Adenylate kinase, which shuttles phosphate between nucleotides, poses a problem of mixed chemistry. The site is crowded with arginines, lysines and acidic groups, set among exposed backbone and hydrophobic side chains. A binder has to cover the greasy parts while compensating each polar group for the water it loses.

The target sequence is: MKVVLMGPPGAGKGTQARKISEKYGIPQLSTGDMLRAAVAAGSEVGLRAKAAMESGSLVTDEIVLGIIQDRTDEADCDQGYLLDGFPRTLAQAEGLDAMLAKRNQSIDVVIDIKVEDEPLVARITGRSSCEKCGEGYHDSFKPSAQPNVCDKCSGTLKRRADDNADTVRNRLEVYHKQTAPLIGYYDAKGLLKEVDGMQEMGKVLEDLCAILG

The starting design, a helical minibinder of 68 residues, is: MMSLKEFLELLEKEPEDAKRYASYTYTEEELVKLVKRFLREERNEEKFEEWKEKFIEVQIDFQFYRFQ

Predicted complex (target, then binder):
């Protein structure tokens, strides 16, 4: 079972990916994590990635695909895997399909967690977390009992510097521009499934599991 | 926008904020130009190698984590 999970920032994609990974016994494969692991291991593709970055260049799709290929050859991927954060562009999706096709494989399903922009802006701009214990809060949906004080450990609540409305809207604009052709690509292949990400986390998970079977 | 010197100060003091700032405010072209400017202009600085390693983390977050 080879799954691509898509969703905008703040949609809860990472939490859902972890829960699916645990339920189905398939690894959650983050491209950044795989890159870091490949660099740390000193693999051929990891060293190529490091050299590109040290020269000030972006890591090419060819290098990223090589990292994914090496990782998906490991035994824990035999029952499948979940790709989180890749592909993000049409070129990457085409490259992934070409790589898998050489191995007589294909992506089984692409799930897009749908969240509307303005509710998502409100969710992201209102969130905070305890700097000490990590407990999450929201100005409207889960306020702390005392302003800027964690209910759990009394630590100070912090916001990310980028969780302001202008920054979030810009990130969403970039996300939508990059993913629109990707959505069309997978939809044309009959692989695209959509899930309403505006639901509470447990309902989103139920819908994801209904798609996966 | 933020200058290279300002970015290096942020990277030194608050590296997680530097990663997020770059990931969420720069285009790919802007990031590549910033890193190449760093490599060209700061290579003789005492902290060059430390900054270079921190820039790698910025690049990874930008390219692979920014939509999470």
């Amino acid at each position: 079972m080879k799954v691509v999970l898509m969703g905008p920032p703040g949609a809860g994609k990472g939490t859902q990916a972890r829960k699916i990974s645990e339920k189905y016994g398939i690894p959650q494969l983050s491209t950044g994590d795989m890159l870091r692991a490949a660099v740390a291991a000193g693999s051929e593709v990891g060293l190529r990635a490091k050299a590109a970055m040290e020269s000030g260049s972006l890591v090419t799709d060819e290098i990223v695909l090589g990292i994914i290929q090496d990782r998906t050859d490991e035994a824990d991927c035999d029952q499948g895997y979940l790709l989180d954060g890749f592909p993000r562009t049409l070129a990457q999706a085409e490259g992934l399909d070409a790589m898998l096709a050489k191995r007589n494989q294909s992506i089984d399903v692409v799930i897009d967690i749908k969240v509307e922009d303005e509710p998502l802006v409100a969710r992201i701009t209102g969130r905070s977390s305890c700097e000490k214990c990590g407990e999450g809060y929201h100005d409207s949906f889960k306020p702390s009992a005392q302003p800027n004080v964690c209910d759990k450990c009394s630590g100070t609540l912090k916001r990310r510097a980028d969780d302001n409305a202008d920054t979030v809207r810009n990130r969403l604009e970039v996300y939508h521009k990059q993913t629109a052709p990707l959505i069309g690509y997978y939809d044309a292949k009959g692989l695209l499934k959509e899930v309403d990400g505006m639901q509470e986390m447990g309902k989103v998970l139920e819908d994801l599991c209904a798609i996966l079977g | 926008m933020m200058s290279l010197k300002e970015f290096l100060e942020l990277l030194e003091k608050e590296p997680e904020d530097a990663k997020r700032y770059a990931s969420y405010t720069y285009t790919e072209e802007e990031l590549v130009k910033l890193v190449k400017r760093f490599l060209r202009e700061e290579r003789n600085e005492e902290k060059f190698e430390e900054w270079k390693e921190k820039f790698i983390e910025v690049q990874i977050d930008f390219q692979f984590y920014r939509f999470q």

Nothing here is measured at the bench; structures and outcomes alike are computed predictions. Each variant is compared with the parent sequence, meaning the best design so far. Residues belong to the binder unless marked as the target's.

The first variant combines R20Q, Y24K, Y65R and R66W. Arg20 forms a salt bridge with target Asp162, Tyr24 rests on target Asp162 and Arg171, Tyr65 hydrogen-bonds to target Gly32 and Asp33, and Arg66 lies near target Arg88. The predicted verdict is strongly destabilizing for binding. The binder cannot be placed reliably, so no contacts explain the loss.

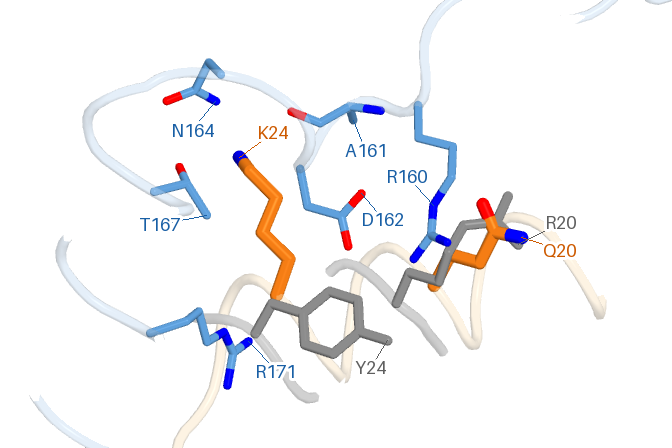
Y24K and R20Q, with old side chains gray and new ones orange, beside target Arg160, Asp162 and Arg171 in blue. Throughout, dashed lines are the polar contacts of just the one model drawn; a bond that most other predictions lack is treated as absent in the text.

Next come V32H, E53D, E57P and Q59V. Val32 touches target Leu58, Glu53 neighbors target Glu54, Glu57 pairs with target Arg36, and Gln59 hydrogen-bonds to the target backbone at Met53 and Ser57. The set is a large predicted loss for binding, with no dependable pose. Proline may disrupt helix 4, the main contact helix, though its effect is not isolated.

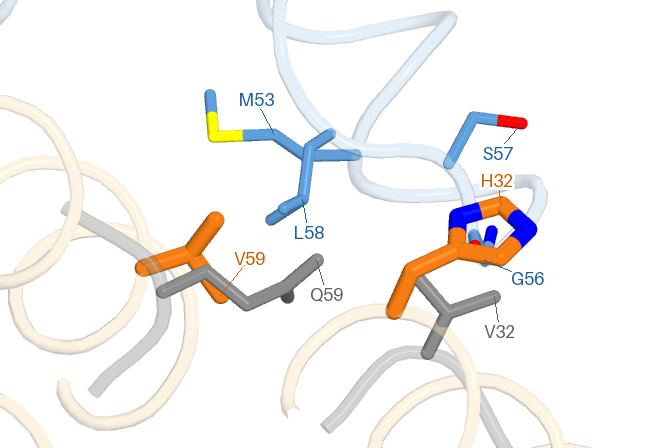
Q59V and V32H beside target Met53, Gly56, Ser57 and Leu58.

Consider S23A, K36R and D61Y. Ser23 has no lasting contact, Lys36 on helix 3 leans on target Gly56, and Asp61 pairs with target Arg36. Predicted affinity is slightly raised, and this becomes the parent sequence. The binder's new Arg36 adds a hydrogen bond to target Ser57, Tyr61 gives up the salt bridge and grazes target Arg160, and Ala23 stays clear. The added bond may help, but credit cannot be assigned.

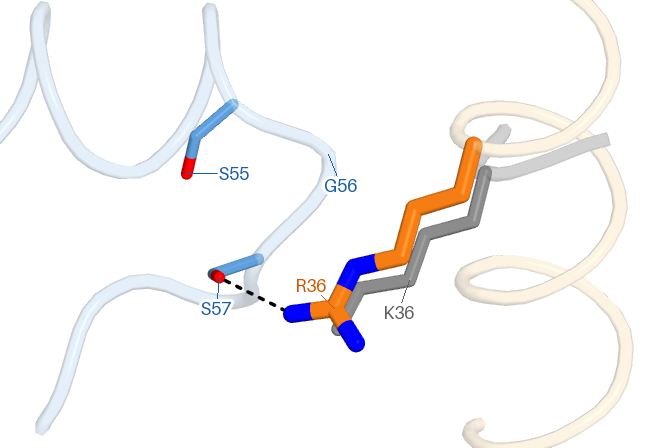
K36R beside target Ser55, Gly56 and Ser57.

Another variant carries E14Y, V32I, E42K and Q59F. Both glutamates sit in loops without steady partners, while Val32 and Gln59 meet the target's Met53 to Leu58 stretch. The computed verdict is destabilizing for binding. Phe59 spreads across that stretch without glutamine's hydrogen bonds, and Ile32 only brushes it, suggesting that the added bulk fits poorly.

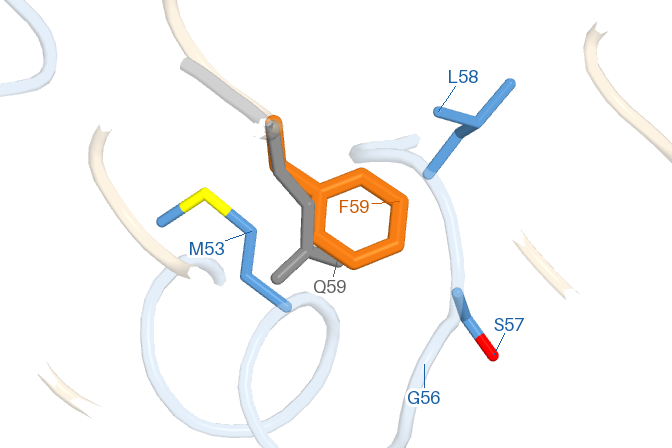
Q59F beside target Met53, Gly56, Ser57 and Leu58.

R36H, Q59W, Y61W and Q68H replace two hydrogen-bonding residues along that stretch, Arg36 and Gln59, plus the lightly engaged Tyr61 and Gln68. Together they are a large loss for predicted binding. No trustworthy pose emerges, so crowding by the tryptophans is only a guess.

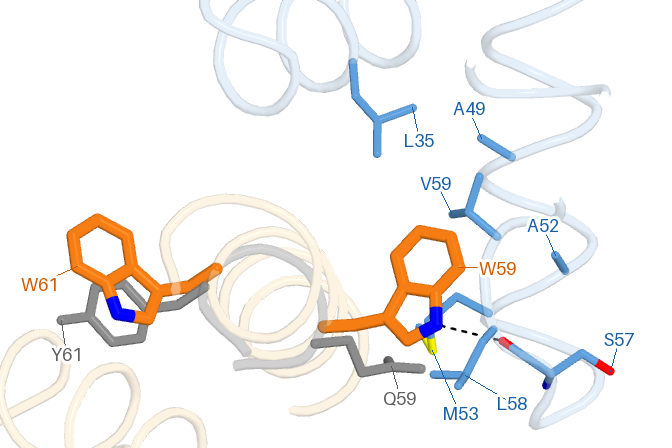
Q59W and Y61W with target Leu35, Met53, Leu58 and Val59.

Take Q63Y, F64E and R66Q, all on helix 4. Gln63 lies against target Leu58 and hydrogen-bonds to the backbone of target Val59, Phe64 nestles among target Leu35, Val59 and Val64, and Arg66 skims target Arg171. Modelled affinity is sharply lowered. Tyr63 keeps the backbone bond and Gln66 gains one to target Gly85. Glu64 pairs with target Arg36 but approaches the negative target Asp33 and abandons the hydrophobic patch, probably a costly trade.

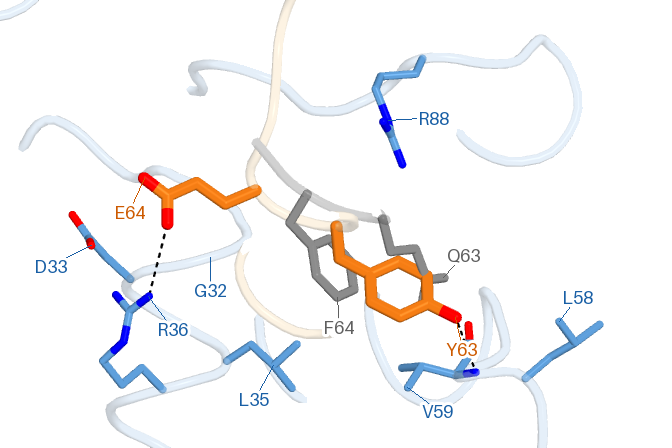
F64E and Q63Y among target Asp33, Leu35, Arg36 and Val59.

The next variant is Y24R, R36T, L39R and Q63M, at positions touching the target's Asp162, Ser57, Ser55 and Val59, respectively. The prediction is strongly destabilizing for binding. Arg24 gains a salt bridge to target Asp162 and Arg39 bonds to the backbone of target Glu54. However, Thr36 and Met63 lose their predecessors' side-chain hydrogen bonds, which may matter more.

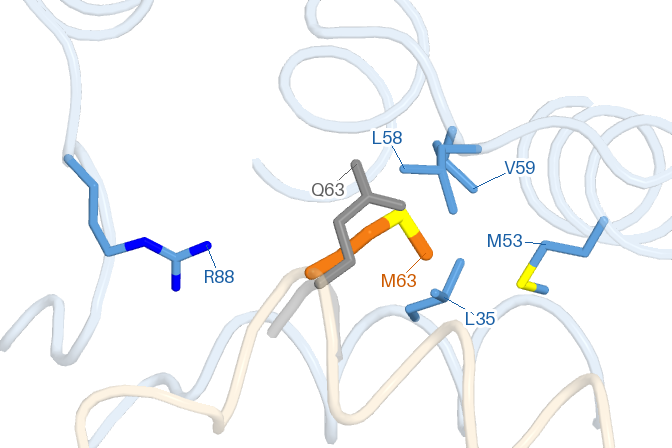
Q63M among target Met53, Leu58, Val59 and Arg88.

R20Y alone replaces a helix 2 arginine that pairs with target Asp162 while sitting against the like-charged target Arg160. The substitution is predicted to be binding-neutral and is not kept. Tyr20 lies along the target's Arg160, Ala161 and Asp162, so losing an attraction and a repulsion may roughly cancel.

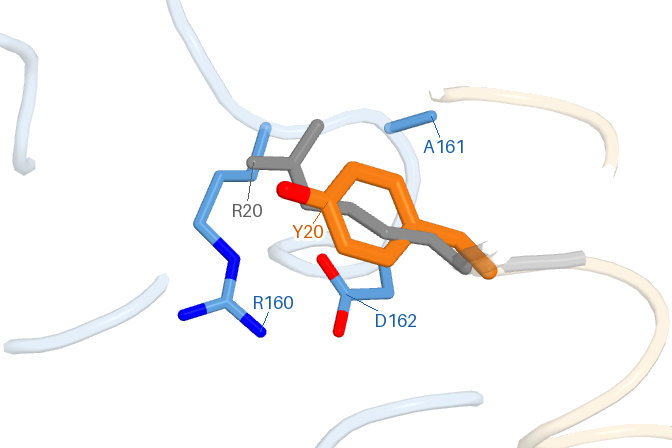
R20Y beside target Arg160, Ala161 and Asp162.

Now consider R36T, Y61G and Q63V. Arg36 and Gln63 hydrogen-bond to the target loop carrying Ser57 and Val59, and Tyr61 just reaches target Arg160. Expected affinity falls steeply. Thr36 and Gly61 make no steady contact, and Val63 retains only its backbone bond to target Arg88. The shorter side chains probably cannot span the gap, and glycine may loosen the helix.

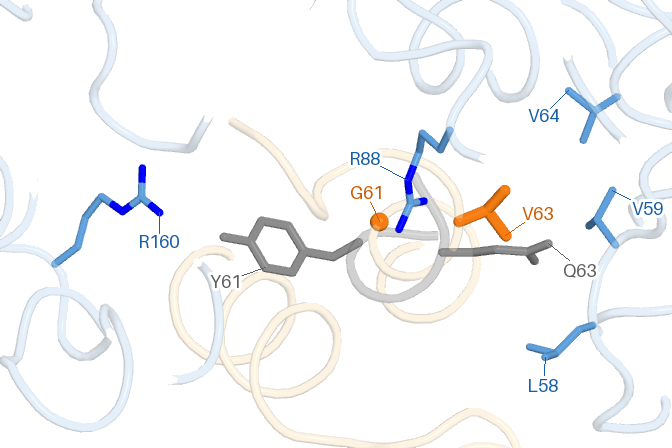
Q63V and Y61G with target Leu58, Val59, Arg88 and Arg160.

L39T, Q63Y, F64V and F67W arrive together. Leu39 touches target Ser55, Gln63 and Phe64 share target Val59, and Phe67 rests on target Arg88, Val174 and Gln178. The modelled verdict is destabilizing for binding. The binder shifts, Tyr63 lacks the bond to target Val59, and Trp67 takes over much of Phe64's former patch. The large ring seems to compensate only partly for the smaller Val64.

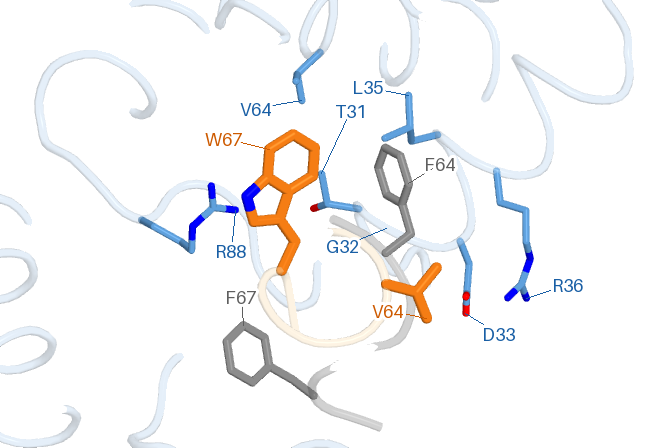
F67W and F64V near target Thr31, Gly32, Val64 and Arg88, with the old binder laid onto the new pose.

K54L changes a helix 4 lysine with no regular target partner. It is binding-neutral in the prediction, and the parent sequence stays. Leucine finds no partner either, which likely explains the indifference.

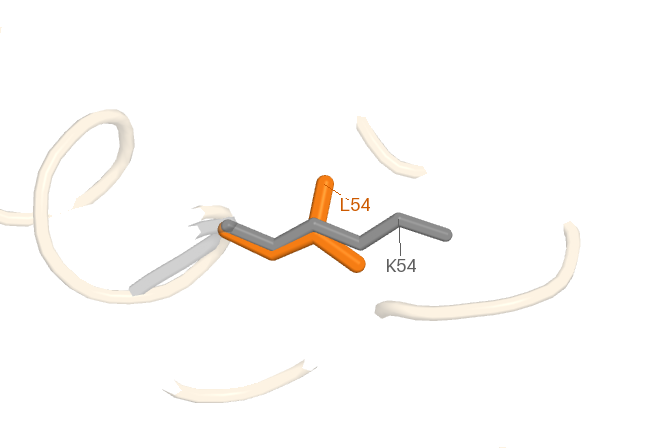
K54L, with no target residue near enough to draw.

Take M1R, D17E, R20Y and Y24A. Met1 is unengaged, Asp17 grazes target Ala161, Arg20 pairs with target Asp162, and Tyr24 covers target Asp162, Thr167 and Arg171. Predicted affinity is slightly raised, and all four are carried forward. Tyr20, Ala23 and Ala24 now settle against target Asp162, and Tyr61 hydrogen-bonds to it. Since R20Y alone changes little, the others presumably contribute, perhaps with the small Ala24 letting this target loop come closer.

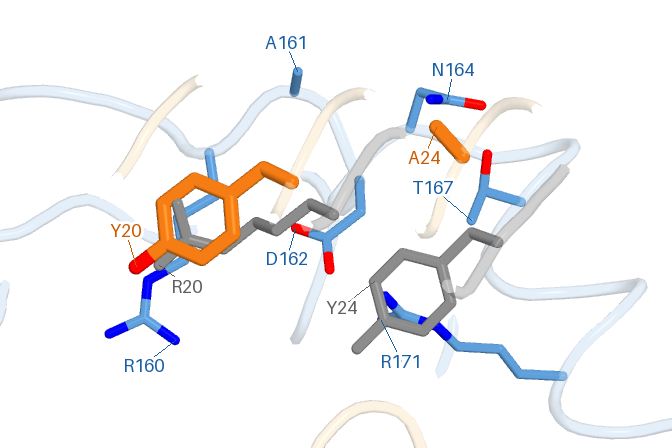
Y24A and R20Y beside target Arg160, Ala161, Asp162 and Arg171.

The following variant has just Y65D. Tyr65 lies on target Gly32 and hydrogen-bonds to the target's Gly32, Asp33 and Arg36. The computed verdict is stabilizing for binding, making this the new parent sequence. Asp65 exchanges those contacts for a salt bridge with target Arg36, suggesting that a matching charge serves this arginine better than a neutral hydroxyl.

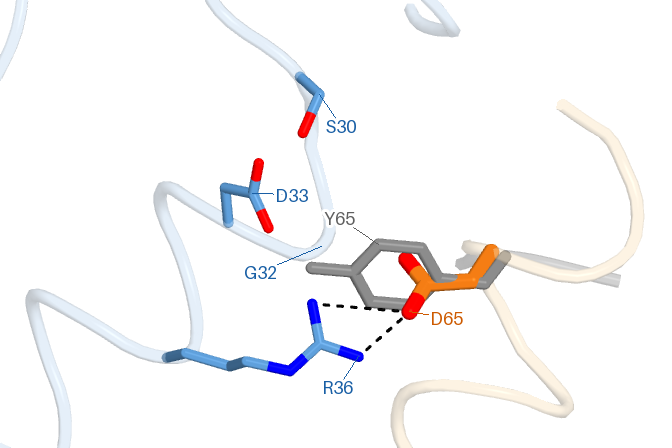
Y65D beside target Ser30, Gly32, Asp33 and Arg36.

Q63I replaces the glutamine that contacts target Leu58 and bonds to the backbone of target Val59. It is a predicted loss for binding. Ile63 still touches target Leu58, but both it and Phe64 lose target Val59. A branched hydrocarbon apparently cannot reproduce glutamine's combination of reach and polar tip.

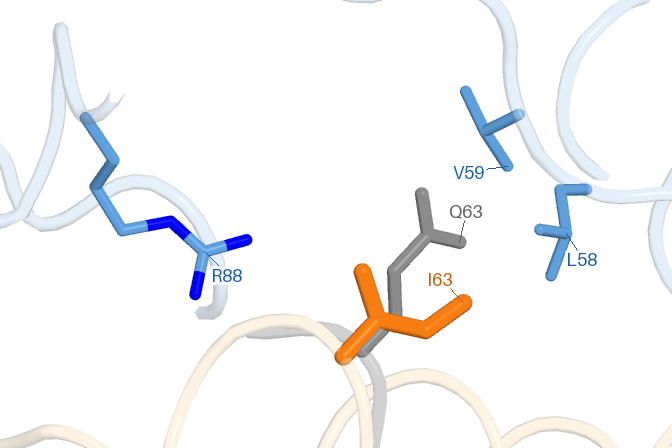
Q63I beside target Leu58, Val59 and Arg88.

Consider Q59M, where the glutamine touches target Met53 and hydrogen-bonds to its backbone. Modelled affinity is about unchanged, and Gln59 stays. Met59 keeps the packing without the bond, so a flexible side chain of similar size may be enough here.

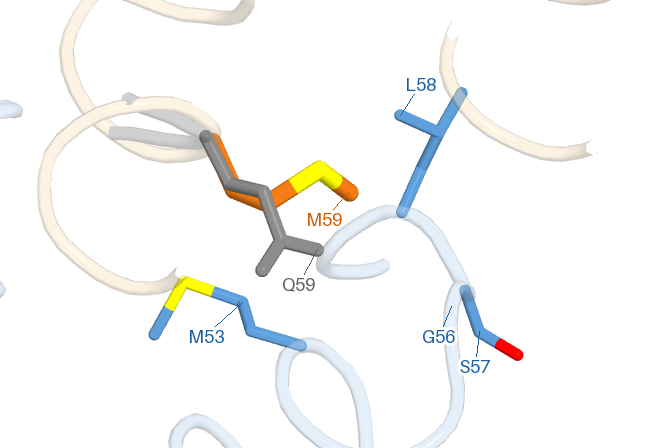
Q59M beside target Met53, Gly56, Ser57 and Leu58.

At the binder's C terminus, Q68Y replaces a glutamine hydrogen-bonded to target Asp84. The predicted verdict is neutral for binding, and the variant is set aside. Tyr68 rests against target Gly14 and Asp84, plausibly making up in surface contact what it loses in hydrogen bonds.

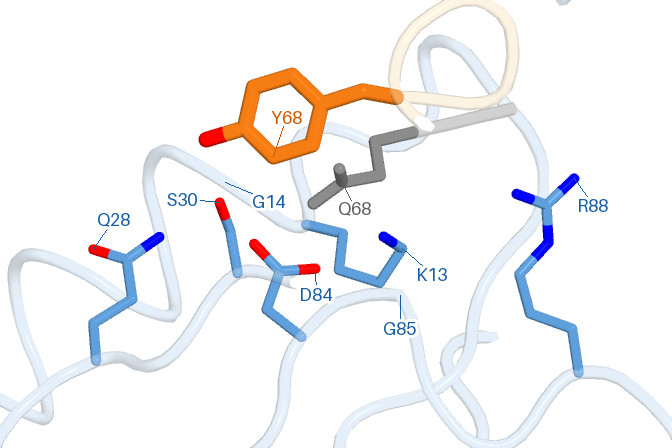
Q68Y among target Lys13, Gly14, Asp84 and Gly85.

K52H alters a helix 4 lysine lying against target Glu54. It is computed to be binding-neutral and is not adopted. His52 adds a hydrogen bond to that residue's backbone, but binder Arg36 lets go of target Gly56 and Ser57, possibly offsetting it.

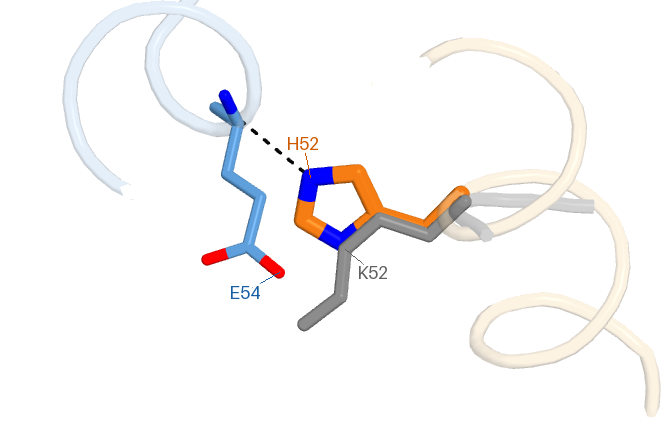
K52H beside target Glu54.

Now take A23T, A24Q, R36H and Q63I. Both alanines sit against target Asp162, while Arg36 and Gln63 hold the target's Gly56 to Val59 loop. Predicted affinity is greatly lowered. Thr23 and Gln24 gain hydrogen bonds to target Asp162 and Asn164, but contacts with target Ser57, Leu58 and Val59 fall away. Q63I is unfavorable by itself and likely accounts for part of the drop.

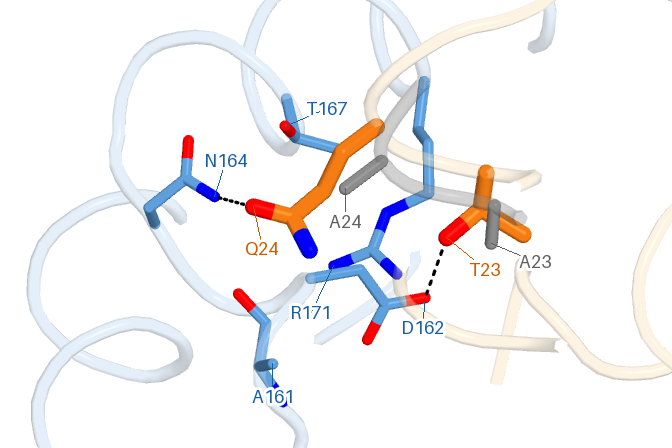
A24Q and A23T beside target Ala161, Asp162 and Asn164.

The best design overall carries M1R, D17E, R20Y, S23A, Y24A, K36R, D61Y and Y65D. It has a confidently modelled interface and fares far better than the start in the predictions.

Its sequence is: RMSLKEFLELLEKEPEEAKYYAAATYTEEELVKLVRRFLREERNEEKFEEWKEKFIEVQIYFQFDRFQ

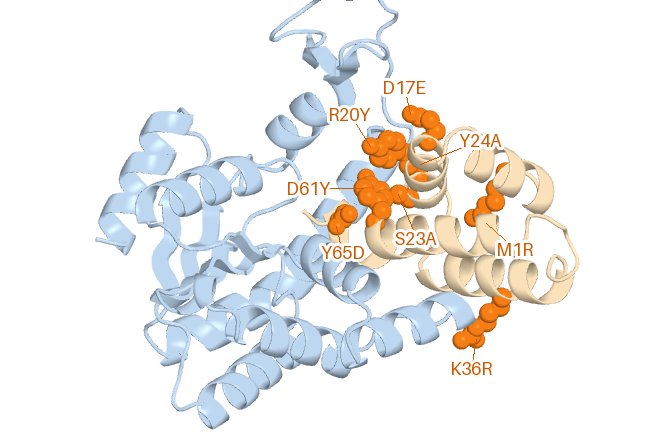
The final complex, with the target pale blue, the binder pale orange and side chains that differ from the start as orange spheres.

For this target, the predictions favor an interface built on helix 4. Ile60 and Phe64 supply hydrophobic bulk around target Leu35, Phe67 covers target Arg88 and Val174, and Gln63 reaches the backbone of target Val59 with its amide. Acidic side chains at 57 and 65 answer target Arg36, with Asp65 the only gain traced to a single substitution. Position 59 accepts glutamine or methionine against target Met53, and positions 52, 54 and 68 each tolerate the substitution tried alone.

On the flanks, where the evidence comes mostly from combined substitutions, the predictions favor arginine at binder position 36 for the target's Gly56 and Ser57, and alanines at 23 and 24 with tyrosines at 20 and 61 around target Asp162. They argue against replacing Gln63 and, less directly, against shrinking or charging Phe64, placing an aromatic ring at 59, or putting proline or glycine into helix 4.